Scientist: This site mixes exposed hydrophobic side chains on strands with loops rich in charges and backbone polar groups. How does a binder cover the first while satisfying the second?

Colleague: That is the problem for this 93-residue minibinder against the small subunit of molybdopterin converting factor from Desulfosporosinus. All structures and outcomes here are computed, not measured, and real binding may differ.

Scientist: The target sequence is: MGSPIRNGGHIRLAIETLKGETDVRVTIKLFATFRDGRFKVEERELSEGTCVLDIIQPLNIKPEEIAICLLNGKDAKEHTVLKDGDTLALFPPVGGG

The binder starts as: QNLPFLHGASLATIGLGAAISAANESGDKKAKRALKKAKSLKEIRRVFKRILRKNAKKIRKKYGLSKKELRKARREGASNESLMDDFKEALLQ

This is the structural model for those sequences.
Amino acid sequence: MGSPIRNGGHIRLAIETLKGETDVRVTIKLFATFRDGRFKVEERELSEGTCVLDIIQPLNIKPEEIAICLLNGKDAKEHTVLKDGDTLALFPPVGGG
Amino acid sequence: QNLPFLHGASLATIGLGAAISAANESGDKKAKRALKKAKSLKEIRRVFKRILRKNAKKIRKKYGLSKKELRKARREGASNESLMDDFKEALLQ
């Protein structure tokens, strides 16, 4: 394990040490009440073949709670596989709460 | 059940998703430029409404909406300040 030089560099070095296979780096953006107790934007390193369902499970977001799911600004489905550099944006049903 | 995620969505929320998706699918650079320059909620609302009007036929078919339901989605989406902030943020990124 290398010495930390910056928070960003420290995190990336740790991720590389823990992963021995092909990884994809994605950006997850949460909107409205999905941000409460979570984050607005986060980058994650994921295994190749990871889909939308795989991302939302650790976030404690159920598929039925998602009103809008955008992959690179376009509608995506729960089994859509993410690729390196993708951005996923999730919105709850704001009108219903 | 061909629509991605729309569980429990209000007409306002459907309008938000429809506007973002339609603008991106059509490559609406004019809408994106207008949002970058927008300095008021009124200007953001104007862009949102124009996208829904411009793409009305496609949106009604995609989401199974009547003309009346789309007008309601446009009106209720535009009147919700937090949805309009989200619309600008999502469409510009």

Trial 1 changes binder phenylalanine 5 to tyrosine and asparagine 24 to histidine. What do the originals touch?

Colleague: Phe5, in a loop, nestles among target Val52, Pro63, Ile66, Cys69, Lys77 and Glu78. Asn24, on helix 1, hydrogen-bonds to the backbone of target Gly73. The variant ranks lower and has no reliable placement. A buried hydroxyl or a lost hydrogen bond could be responsible.

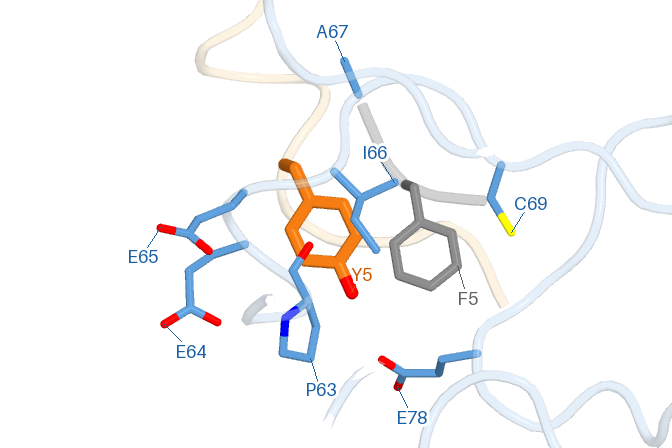
Phenylalanine 5 to tyrosine, overlaid on the parent's pose near target Pro63, Ile66 and Cys69, with the old side chain gray, the new orange and the target blue. In every panel, a dashed line is a polar contact in that particular model; a bond that most other predictions lack is treated as absent in the text.

Scientist: Trial 2 takes glutamate 89 to glutamine, on helix 5.

Colleague: Glu89 lies against target Phe31 and forms a salt bridge with Arg35. The edit is predicted to be damaging, leaving the pose uncertain. Glutamine has a similar shape but no charge, so the salt bridge probably matters.

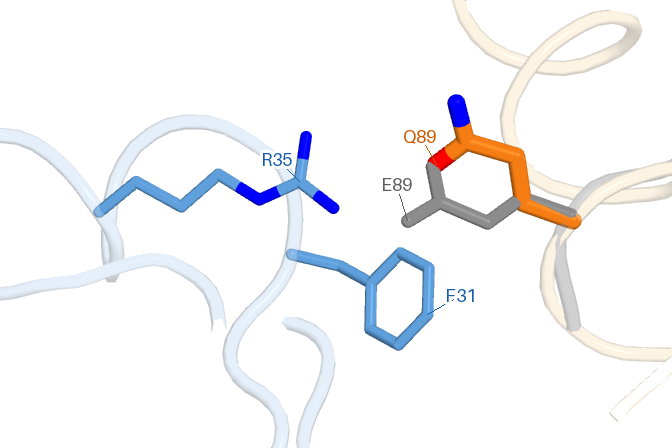
Glutamate 89 to glutamine, overlaid on the parent's pose beside target Phe31 and Arg35.

Scientist: What about trial 3, leucine 16 to lysine with alanine 90 to valine?

Colleague: Leu16 covers target Ile68 and Phe91, and Ala90 meets target Phe31. This ranks far worse, with no dependable pose. Lysine may bury a charge in a hydrophobic patch, and valine may crowd its neighbors.

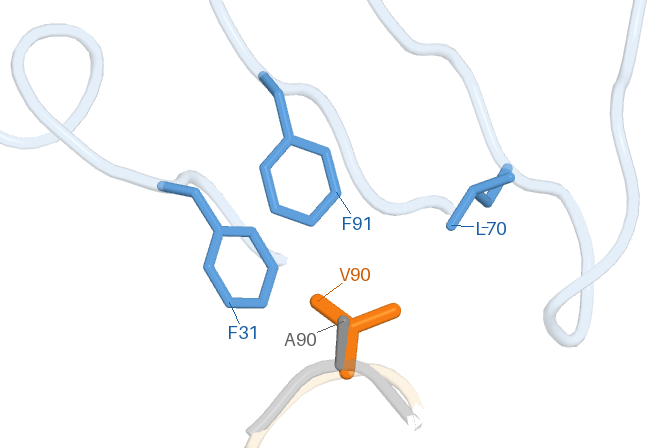
Alanine 90 to valine, overlaid on the parent's pose near target Phe31, Leu70 and Phe91.

Scientist: Trial 4 tries phenylalanine 5 to tryptophan, in the pocket around target Pro63 and Cys69.

Colleague: The modelled interface improves, and this becomes the parent sequence. Trp5 keeps the old contacts except Val52 and hydrogen-bonds to the backbone of target Ala76. Binder Leu6 also gains a backbone hydrogen bond with target Ala67. The indole likely suits the pocket by combining a broad ring with an NH donor.

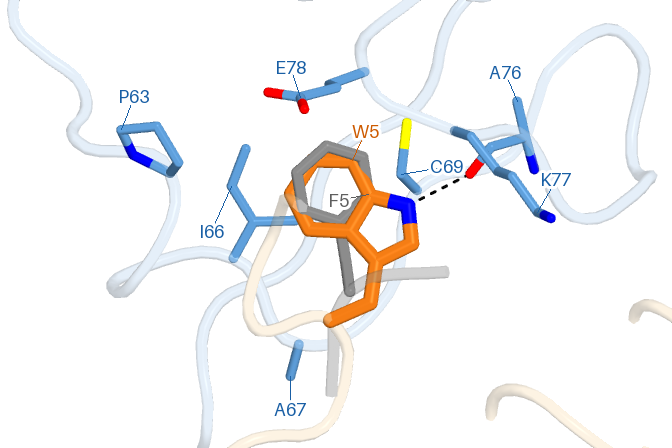
Phenylalanine 5 to tryptophan, among target Pro63, Cys69, Ala76 and Glu78.

Scientist: Trial 5 pairs tryptophan 5 to glutamate with glycine 17 to valine.

Colleague: Trp5 fills that pocket, while Gly17 only grazes target Ile68. The pair is computed to be strongly unfavorable, and no clear pose emerges. Glutamate removes the ring and could repel target Glu78, though valine may also lack room.

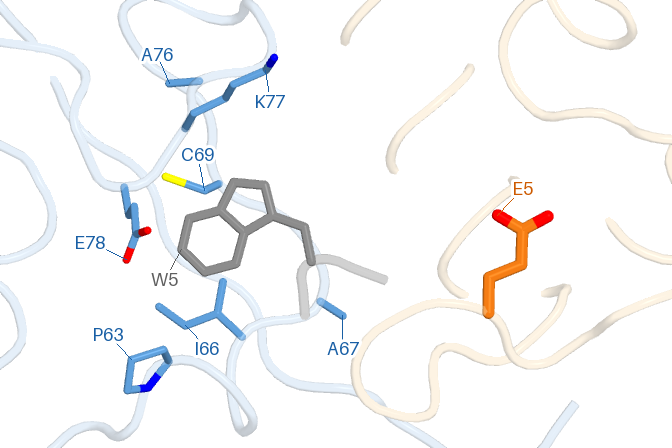
Tryptophan 5 to glutamate, overlaid on the parent's pose near target Ile66, Cys69 and Glu78.

Scientist: And trial 6, asparagine 24 to aspartate?

Colleague: Asn24 holds the backbone of target Gly73. The variant ranks far lower and cannot be placed with confidence. Aspartate lacks the amide's hydrogen-bond donor and brings negative charge toward the loop carrying target Asp75, either of which could explain it.

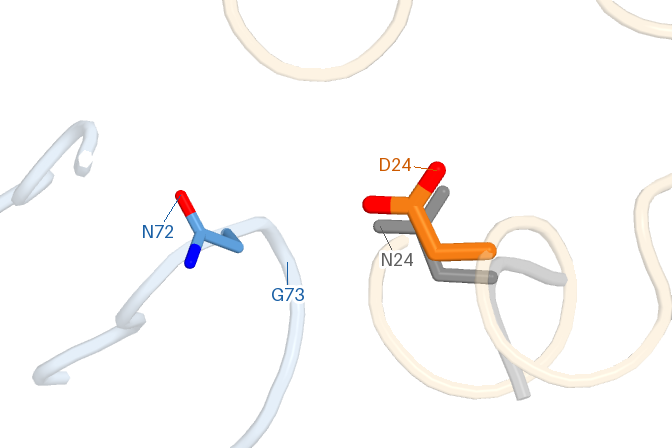
Asparagine 24 to aspartate, beside target Asn72 and Gly73.

Scientist: Trial 7 combines serine 21 to threonine and arginine 53 to lysine.

Colleague: Ser21 brushes target Gly73 and Asp75, and Arg53 has no lasting contact. Together the edits rank better and are carried forward. Thr21 additionally skims target Leu70, Lys53 stays out of contact, and binder Leu6 settles against target Ala67. These small shifts don't clearly explain the gain.

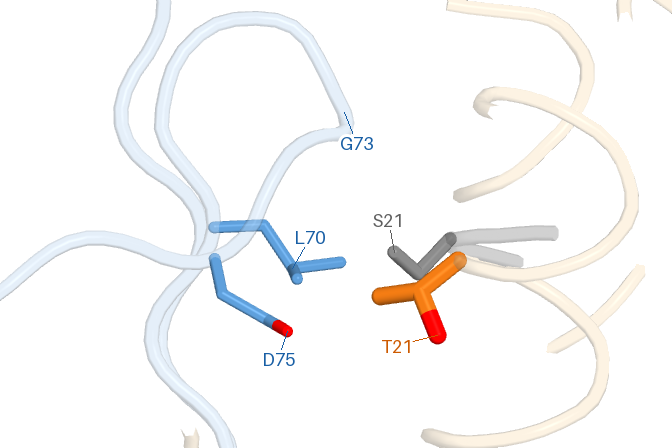
Serine 21 to threonine, near target Leu70, Gly73 and Asp75.

Scientist: In trial 8, we have threonine 13 to glutamate and glutamine 93 to phenylalanine.

Colleague: Here Thr13 touches target Ile68 and Pro93 and hydrogen-bonds to the backbone of Pro93 and Gly95. Binder Gln93 rests against target Lys29. The modelled interface deteriorates sharply. Glu13 bonds to the backbone of target Val94 instead, and Phe93 makes a backbone hydrogen bond to Lys29. Binder Trp5 and Leu6 leave target Ala67, but other contacts form, so the cause is unclear.

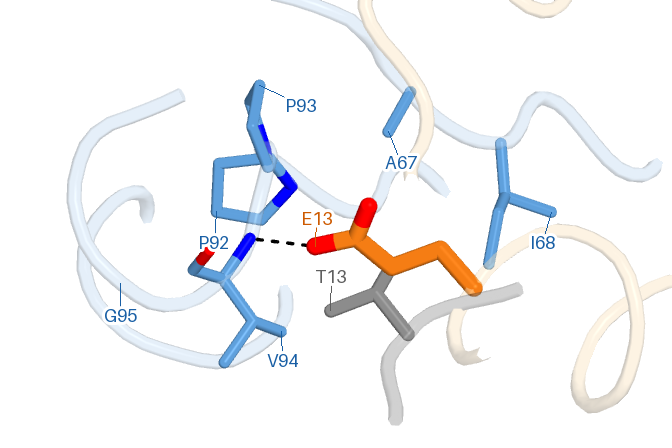
Threonine 13 to glutamate, near target Ile68, Pro93 and Val94.

Scientist: Trial 9 is leucine 3 to asparagine with threonine 13 to aspartate.

Colleague: Leu3 has no persistent contact, and Thr13 holds the target loop around Pro93. The pair is predicted to be advantageous and enters the parent sequence. Asp13 touches target Ala67, Pro93 and Val94, bonding to Val94's backbone, while Asn3 remains free. Binder Trp5 regains target Val52, and Thr21 reaches Lys74. Aspartate may fit better than the longer glutamate, but neither is tested alone.

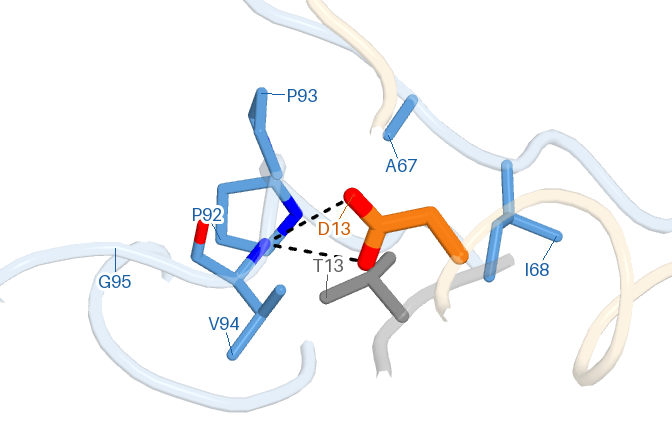
Threonine 13 to aspartate, near target Ala67, Pro93 and Val94.

Scientist: Trial 10 brings lysine 62 to tyrosine and asparagine 80 to tryptophan.

Colleague: Lys62 forms a salt bridge with target Asp75, and Asn80 just reaches target Val94. The ranking is about level, so the parent sequence stays. Tyr62 leans on Asp75 and Trp80 on Val94. The new packing may offset the lost bridge, or neither position may matter much.

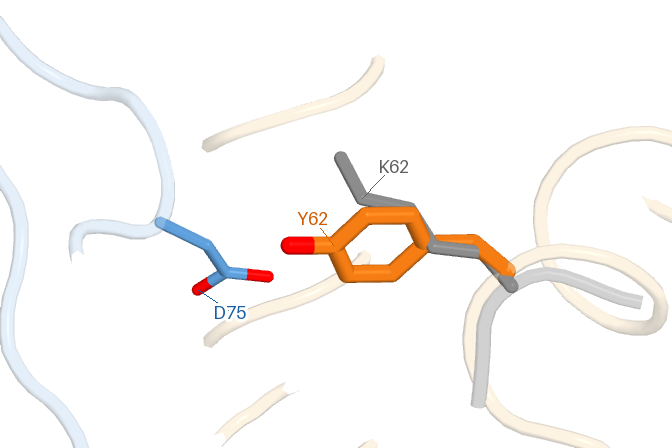
Lysine 62 to tyrosine, beside target Asp75.

Scientist: How does trial 11 fare, with arginine 71 to lysine and alanine 90 to leucine?

Colleague: Arg71 makes no regular contact, while Ala90 now sits against target Phe31 and Phe91. The variant ranks much worse. Lys71 remains uninvolved, and Leu90 trades Phe31 for target Leu70 and Ala89. Binder Ala9 and Thr21 lose packing too. Extra bulk may displace the binder, which would fit the valine result, although both come with second edits.

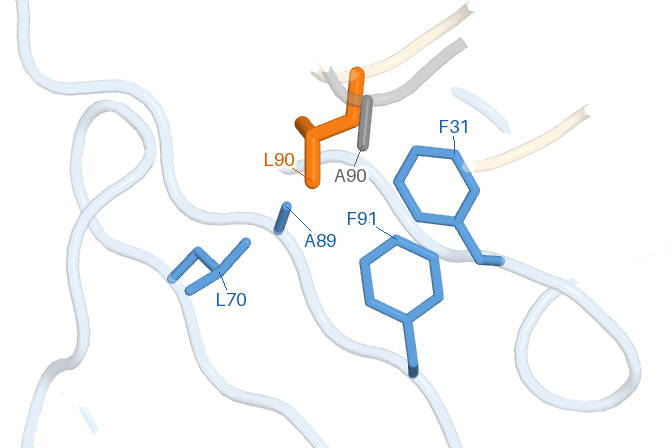
Alanine 90 to leucine, among target Phe31, Leu70, Ala89 and Phe91.

Scientist: Trial 12 changes leucine 16 to phenylalanine, over target Ile68 and Phe91.

Colleague: That is computed to be unfavorable. Phe16 keeps both partners, and binder His7 gains target Glu64, so the contacts alone don't explain it. Perhaps the rigid ring fits less comfortably.

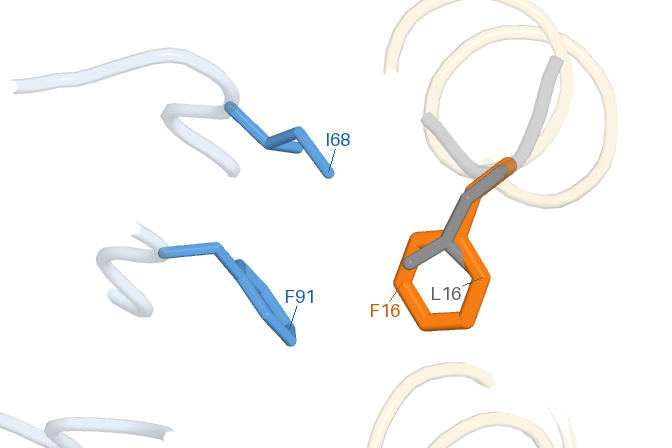
Leucine 16 to phenylalanine, against target Ile68 and Phe91.

Scientist: And leucine 16 to methionine, on the same patch, in trial 13?

Colleague: It is predicted to be tolerated, with no real gain, so leucine stays. Met16 touches the same two target residues. A flexible hydrophobic chain can presumably adopt a shape close to leucine's.

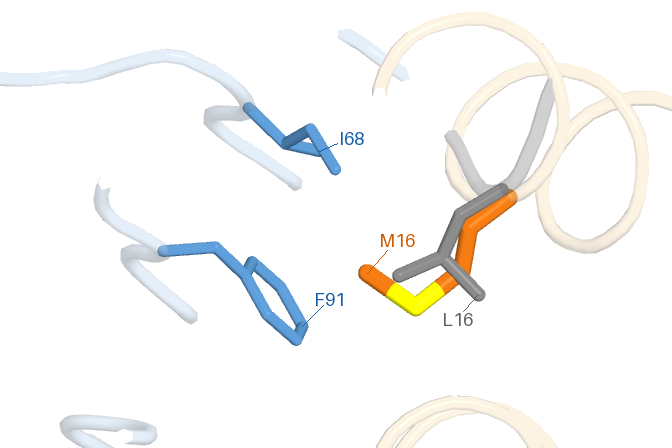
Leucine 16 to methionine, against target Ile68 and Phe91.

Scientist: Trial 14 takes aspartate 86 to serine.

Colleague: Asp86 lies against target Phe31 and Phe91. The ranking is essentially unchanged, and the edit is not kept. Ser86 retains only Phe91, suggesting that neither the charge nor this particular Phe31 contact contributes much.

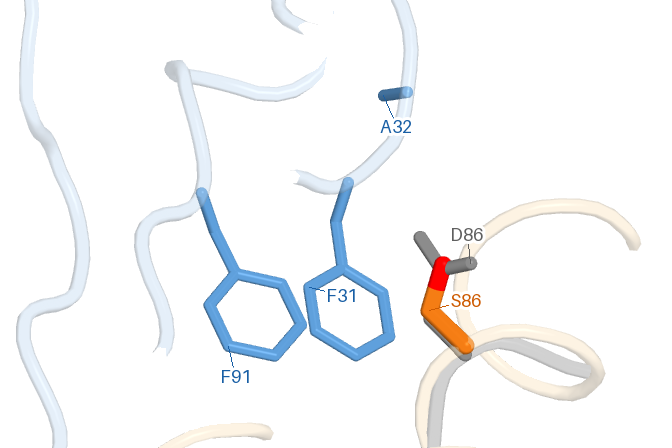
Aspartate 86 to serine, near target Phe31 and Phe91.

Scientist: Trial 15 joins leucine 6 to tyrosine with glutamine 93 to methionine.

Colleague: In the current parent sequence, Leu6 lightly touches target Ile66 and Ala67, and Gln93 skims target Lys29, Asn72, Gly73 and Thr87. The variant ranks higher, and both edits are kept. Tyr6 contacts target Glu64 and Pro93 and shares a backbone hydrogen bond with Ile66. Met93 lies across target Lys29, Thr87 and Ala89, while binder Glu89 gains a salt bridge to Lys29. Firmer packing at either end of the binder chain could account for it.

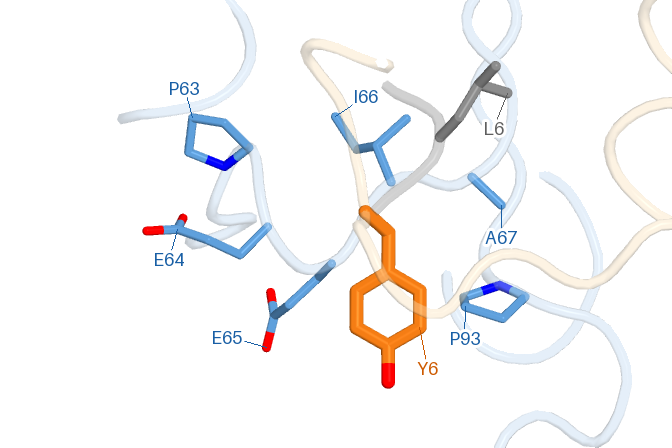
Leucine 6 to tyrosine, with the old binder overlaid on the new pose, near target Glu64, Ile66 and Pro93.

Scientist: Trial 16 is alanine 9 to methionine plus asparagine 24 to histidine.

Colleague: Ala9 touches target Ala67, and Asn24 contacts target Gly73 and Lys74, bonding to the Gly73 backbone. The modelled interface deteriorates. Met9 still meets Ala67, but His24 loses Lys74 and the hydrogen bond, and binder Thr21 loses its bond to the backbone of target Asp75. Histidine may fit this loop poorly, though it is never tried alone.

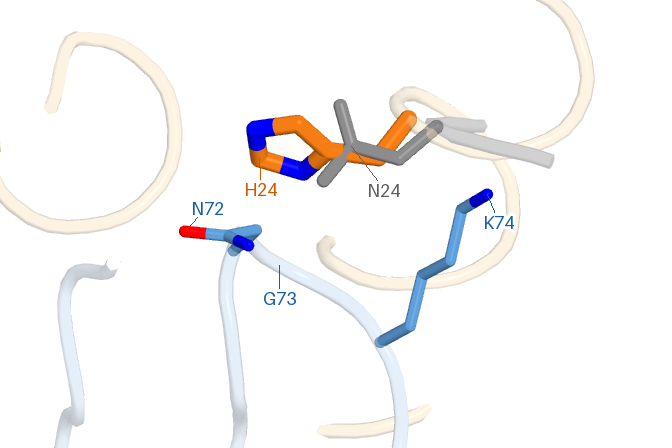
Asparagine 24 to histidine, beside target Gly73 and Lys74.

Scientist: Trial 17 combines asparagine 24 to aspartate and tyrosine 63 to aspartate.

Colleague: Asn24 holds target Gly73, and Tyr63 hydrogen-bonds to target Asp75. This is predicted to be severely damaging, with no trustworthy pose. Both new carboxylates could repel Asp75, but Asp24 alone already ranks far lower, so the share of Asp63 is unknown.

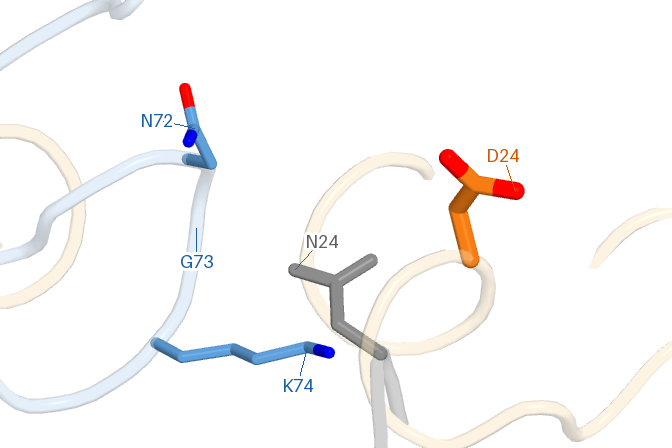
Asparagine 24 to aspartate, overlaid on the parent's pose near target Gly73 and Lys74.

Scientist: Which design comes out best?

Colleague: The one from trial 15, which ranks far above the start and has a confidently predicted interface. It carries Asn3, Trp5, Tyr6, Asp13, Thr21, Lys53 and Met93.

Its sequence is: QNNPWYHGASLADIGLGAAITAANESGDKKAKRALKKAKSLKEIRRVFKRILKKNAKKIRKKYGLSKKELRKARREGASNESLMDDFKEALLM

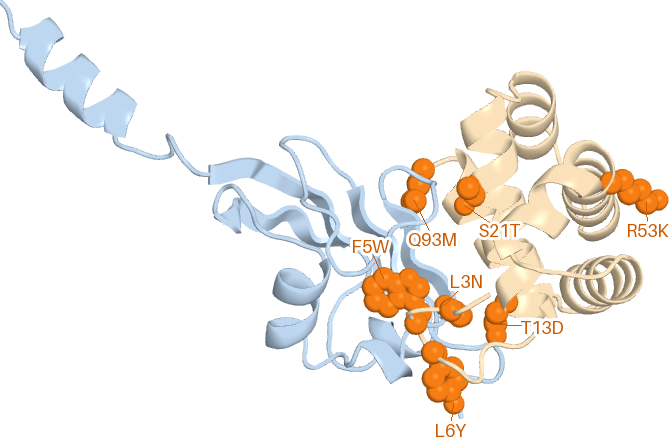
The final complex, with the target pale blue, the binder pale orange and side chains that differ from the start as orange spheres.

Scientist: So what does this target want from a binder?

Colleague: The predictions favor tryptophan at binder position 5, filling the pocket by target Pro63 and Cys69 and bonding to Ala76's backbone. Position 16 suits leucine or methionine over target Ile68 and Phe91. Position 24 favors asparagine for the backbone of target Gly73, and position 89 favors glutamate for target Arg35 and Lys29. Single edits support each of these.

Paired edits give weaker support for a small residue at 90, aspartate at 13 beside target Val94, threonine at 21 and tyrosine at 63 by target Asp75, and tyrosine at 6 with methionine at 93 for added packing. Positions 62, 80 and 86 appear permissive.

The predictions argue against aspartate at 24, phenylalanine at 16 and removing the charge at 89. Less certainly, they discourage charges at 5 or 16, histidine at 24 and added bulk at 90.